Target, Regulator of CtrA degradation (RcdA) from Alphaproteobacteria: MTDNTPNLFPAGGAPAARAQDFANSEMFQKLFREGMDLVEETAAYLDGPGRDDSKSLDRAGALSYATESMKLTTRLMQAASWLLAQRAVSEGEMSAQDATDGKYRLSRDRPTDGLWPEGETPPAVLMDLVRRSRSLYDRLKRIDDNLYVDGPLEMDTNPVADQIAMLRGAFGER

Starting design, a 74-residue minibinder: MFSAEEPSEIYRRAVRIREALERHFERLAEEADGEERRRIERIAEENGADRLKEYLEILEEFVRLMERRERRRR

The binder's three helices lie across a mostly helical site. Its middle is largely nonpolar, built around target Leu46, Met70, Met77 and Leu84, while charged target residues such as Asp47, Arg59, Glu91 and Glu93 line the edges. Every structure here, and every gain, loss or tie, is computed rather than measured.

## Mutant 1: H24L

Binder His24, in helix 1, hydrogen-bonds to the backbone of target Leu46 and rests against target Arg51 and Tyr65. With leucine here, the design ranks higher and becomes the parent. Leu24 touches target Tyr65 and Ala66, suggesting that a nonpolar fit is worth more than the lost hydrogen bond.

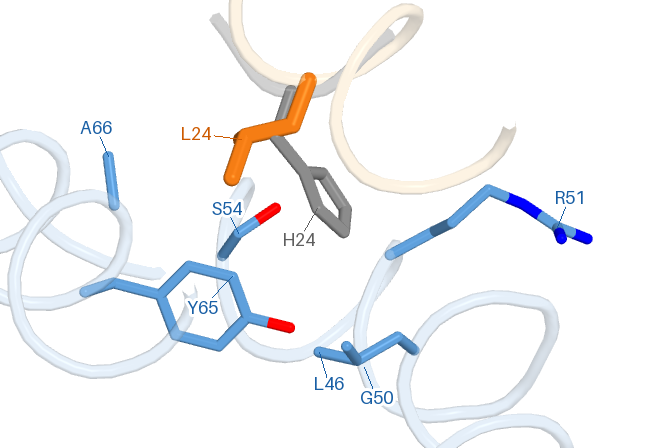
H24L near target Leu46, Arg51, Tyr65 and Ala66, with the old side chain gray, the new one orange and target residues blue. Only one of the repeated predictions is pictured each time, with dashes for its possible hydrogen bonds; the discussion ignores those that don't recur across predictions.

## Mutant 2: I40F

Binder Ile40, in helix 2, leans on target Leu63. The mutant scores far below the parent. Phe40 keeps the same partner, so its contacts do not explain the drop; the ring may be too bulky for this spot.

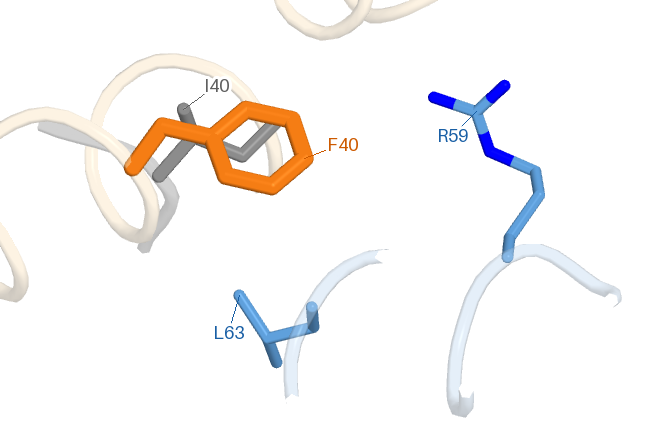
I40F beside target Arg59 and Leu63.

## Mutant 3: R27I/A32G/I40L

Binder Arg27 hydrogen-bonds to target Ser54 and touches Lys55, binder Ala32 grazes target Arg59 from a loop, and binder Ile40 meets target Leu63. The ranking hardly moves, and the parent stays. Ile27 loses steady contact, so the arginine seems dispensable. Leu40 still reaches target Leu63 and appears easier to accommodate than phenylalanine.

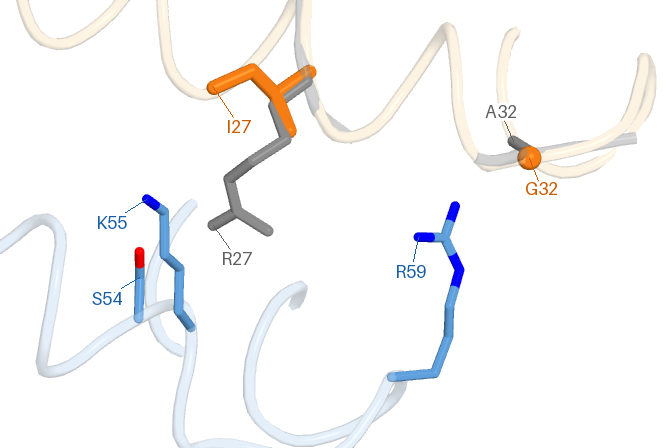
R27I and A32G with target Ser54, Lys55 and Arg59.

## Mutant 4: P7L/L52I/L59M

Binder Pro7, in helix 1, only brushes target Arg87. In binder helix 3, Leu52 contacts target Thr73 and Met77, and Leu59 contacts target Ala80 and Ser81. The combination is predicted to stabilize the complex and becomes the parent.

Leu7 now spans target Phe32 and Leu84, Ile52 sits against target Met70, Thr73 and Thr74, and Met59 adds target Leu84. Fuller coverage of nonpolar surface probably helps, though no single mutation can take the credit.

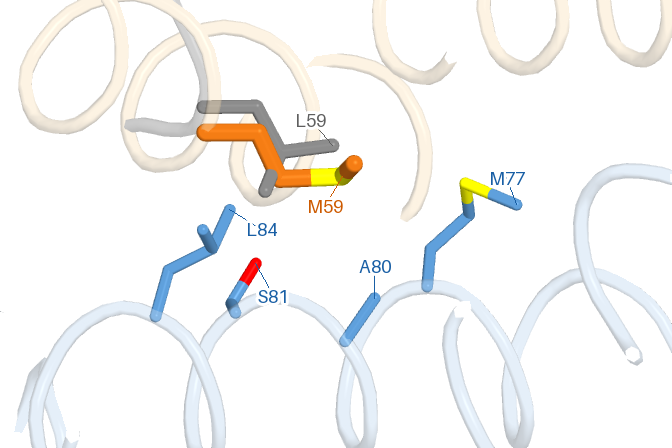
L59M among target Met77, Ala80, Ser81 and Leu84.

## Mutant 5: F2Y/M59T/R69A

Phe2, in the binder's opening loop, lies against target Phe32, Arg33 and Met36. Binder Met59 covers target Ala80, Ser81 and Leu84, and binder Arg69 forms salt bridges with target Glu91 and Glu93. The mutant is expected to reduce affinity sharply. Tyr2 trades target Phe32 for hydrogen bonds to Asp37 and Glu40, Thr59 bonds to target Ser81 but loses Ala80, and Ala69 drops both bridges. The new polar bonds apparently cannot repay these losses.

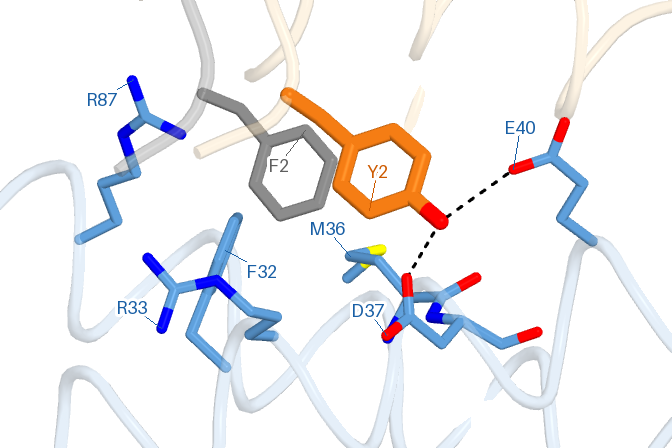
F2Y near target Phe32, Met36, Asp37 and Glu40.

## Mutant 6: M1S/S8A/R69A

Binder Met1 skims target Gln29, Arg33 and Arg87, binder Ser8 has no lasting contact, and binder Arg69 pairs with target Glu91 and Glu93. The mutant ties with the parent, which is kept. Ser1 hydrogen-bonds to target Arg87, and binder Arg73 picks up a bridge to target Glu93, perhaps compensating for R69A. That points to F2Y or M59T in the previous drop.

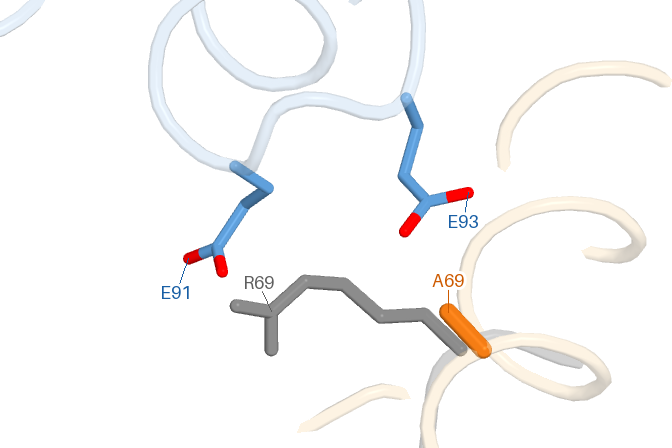
R69A opposite target Glu91 and Glu93.

## Mutant 7: M66R

Binder Met66, in helix 3, touches target Ala88, Glu91 and Glu93. The mutation is neutral in silico and is not adopted. Arg66 bridges both glutamates but approaches target Arg87, so attraction and repulsion may cancel.

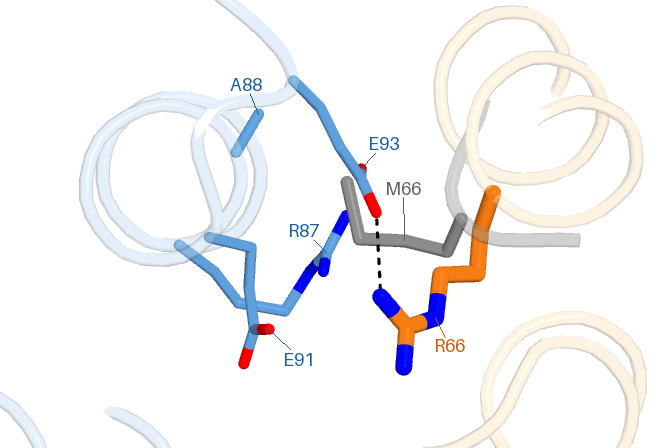
M66R with target Arg87, Ala88, Glu91 and Glu93.

## Mutant 8: A20R/F25L/Y55L

Binder Ala20 meets target Leu46, and binder Phe25 covers target Ala66 and Met70. Binder Tyr55 lies along target Met77 and Gln78, hydrogen-bonding to the latter. The mutant ranks lower. Both leucines keep their packing partners, though Leu55 loses the hydrogen bond. Arg20 lands beside target Arg51, making charge repulsion one plausible cause.

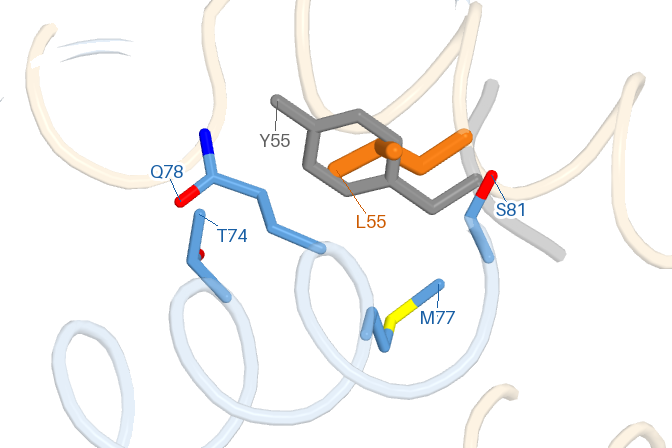
Y55L against target Met77, Gln78 and Ser81.

## Mutant 9: N47I/M59N/R69N

Binder Asn47, in helix 2, touches target Met70 and Lys71 and has a backbone hydrogen bond to target Thr74. Binder Met59 rests on target Ala80, Ser81 and Leu84, while binder Arg69 bridges target Glu91 and Glu93. This set underperforms heavily in silico. Ile47 loses the Thr74 bond, Asn69 loses the bridges, and Asn59 hydrogen-bonds to target Ser81 while leaving Ala80. A polar residue at 59 is again a suspect, though not isolated.

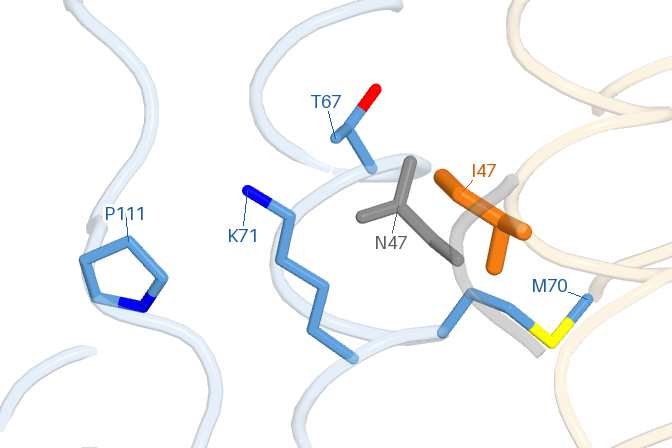
N47I near target Thr67, Met70 and Lys71.

## Mutant 10: F2W

Binder Phe2 nestles against target Phe32, Arg33 and Met36. Tryptophan scores level with the parent and is not kept. It retains target Phe32 and Met36, whereas tyrosine left Phe32, so staying on this patch may matter more than ring size.

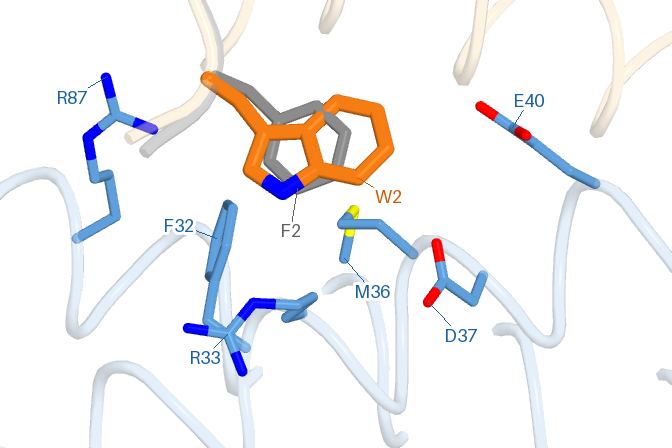
F2W beside target Phe32, Arg33, Met36 and Arg87.

## Mutant 11: Y55L

Binder Tyr55 contacts target Met77 and hydrogen-bonds to target Gln78. Leucine leaves predicted affinity about unchanged, and the parent stands. Leu55 touches both residues without the bond, which therefore seems optional. The loss in mutant 8 more likely involves A20R or F25L.

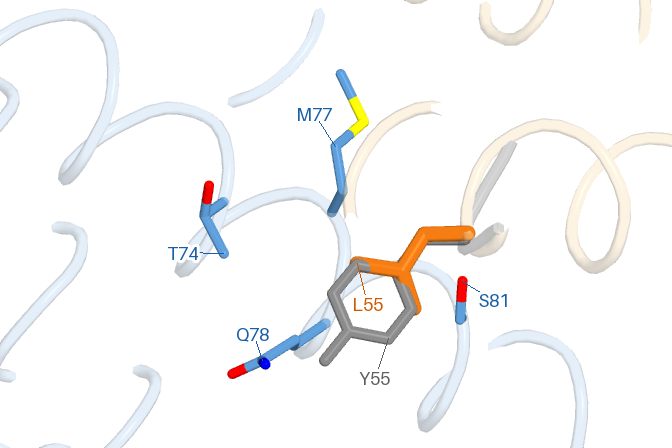
Y55L with target Thr74, Met77, Gln78 and Ser81.

## Mutant 12: A20Y/N47F/Y55L

On the binder, Ala20 adjoins target Leu46, Asn47 engages target Met70, Lys71 and Thr74, and Tyr55 meets target Met77 and Gln78. The mutant is predicted to destabilize the complex. Tyr20 contacts target Arg51 instead of Leu46, and Phe47 lacks the backbone bond to target Thr74. Since Y55L alone is neutral, one or both new rings are probably responsible.

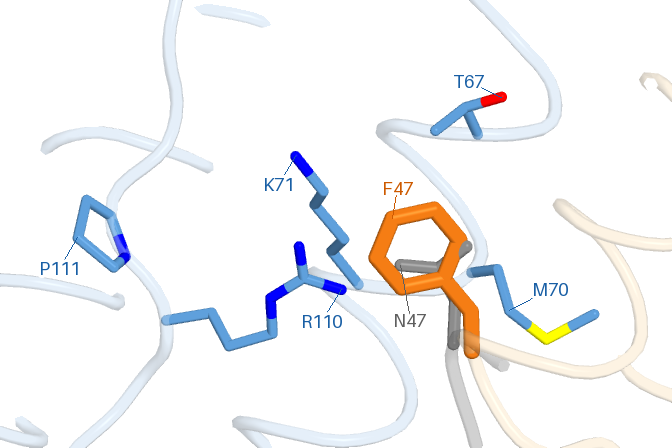
N47F near target Met70, Lys71 and Pro111.

## Mutant 13: M1S

Binder Met1 makes only glancing contact with target Gln29, Arg33 and Arg87. The mutant ranks alongside the parent and is set aside. Ser1 gains a hydrogen bond to target Arg87, perhaps worth little at an exposed chain end.

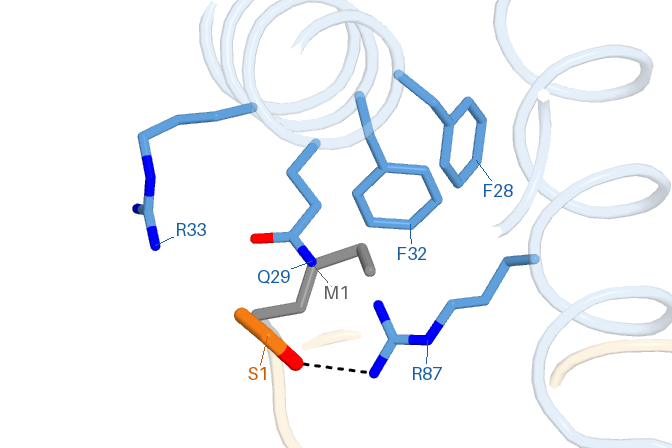
M1S near target Gln29, Arg33 and Arg87.

## Mutant 14: A44V/I52V/R72V

Binder Ala44 grazes target Met70, binder Ile52 fits against target Met70, Thr73 and Thr74, and binder Arg72 pairs with target Glu93. The valine mutant scores below the parent. Val44 and Val72 have no stable contacts, and Val52 falls short of target Met70. Thinner packing or the missing salt bridge could account for it.

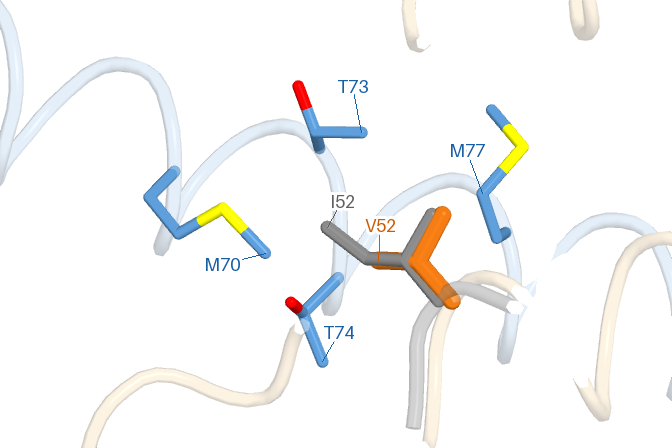
I52V among target Met70, Thr73, Thr74 and Met77.

## Mutant 15: L21Y

Binder Leu21, in helix 1, sits against target Ser69, Met70 and Thr73. Tyrosine ranks far lower. It loses target Ser69, and binder Ile52 parts from target Thr73. A large ring with a hydroxyl probably crowds the center of the interface.

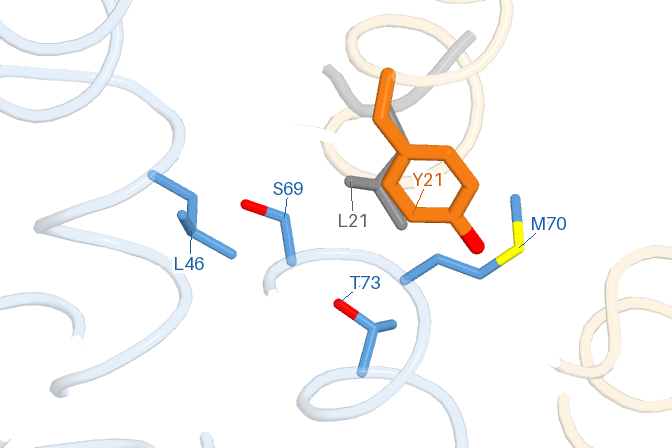
L21Y among target Leu46, Ser69, Met70 and Thr73.

## Mutant 16: M1L/A49V/Y55S

Binder Met1 lightly brushes target Arg87, binder Ala49 touches target Met70, and binder Tyr55 spans target Met77 and Gln78. The combination underperforms in silico. Leu1 settles on target Arg87 and Val49 keeps target Met70, but Ser55 retains only target Met77. Given that leucine is tolerated at 55, serine may be too small or polar, although the other mutations could contribute.

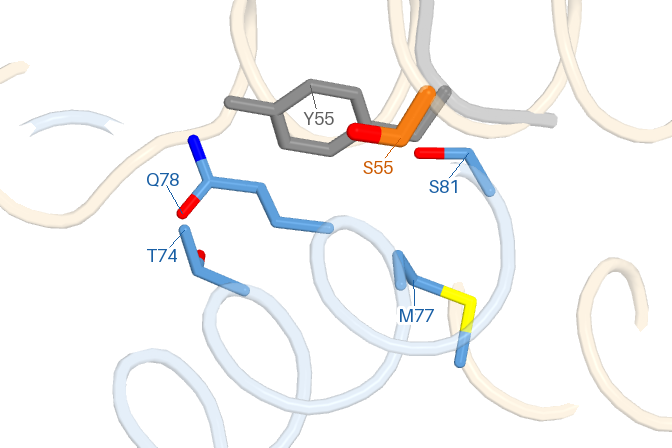
Y55S beside target Met77 and Gln78.

## Mutant 17: F2Q/I17V/F25L

On the binder, Phe2 covers target Phe32, Arg33 and Met36, Ile17 meets target Thr42, Ala43 and Thr73, and Phe25 touches target Ala66 and Met70. These mutations are expected to reduce affinity greatly. Gln2 leaves its patch, Val17 loses target Thr42, and Leu25 loses target Ala66. The losses in packing probably add up.

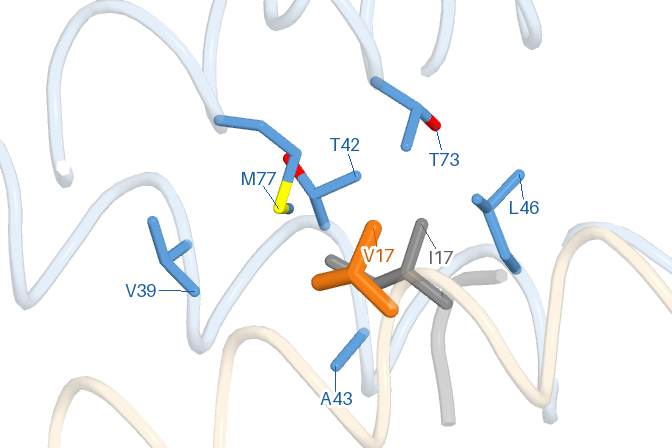
I17V near target Thr42, Ala43 and Thr73.

## What the predictions favor

The best design is mutant 4, which carries P7L/H24L/L52I/L59M and ranks far above the start, with a confidently predicted interface.

Final sequence: MFSAEELSEIYRRAVRIREALERLFERLAEEADGEERRRIERIAEENGADRIKEYLEIMEEFVRLMERRERRRR

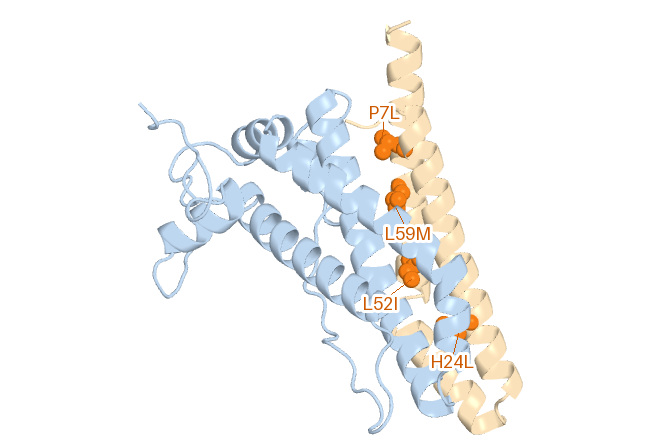
The final complex, with the target pale blue, the binder pale orange and the mutated side chains as orange spheres.

The predictions favor closely fitted nonpolar side chains along the target's helices. Single mutations support leucine at binder positions 21 and 24. Combined mutations suggest Leu7 and Met59 near target Leu84, with Ile17, Phe25 and Ile52 filling the middle. Binder position 2 suits phenylalanine or tryptophan, 40 isoleucine or leucine, and 55 tyrosine or leucine, while Ala20 and Asn47 appear worth keeping.

Salt bridges to target Glu40, Asp47 and Arg59 persist but are untested, and extra polar bonds from binder positions 1 or 66 bring no predicted gain. The clearest things to avoid in the binder are tyrosine at 21 and phenylalanine at 40. With less certainty, the predictions also disfavor large residues at 20, short polar ones at 55 or 59, and tyrosine or glutamine at 2.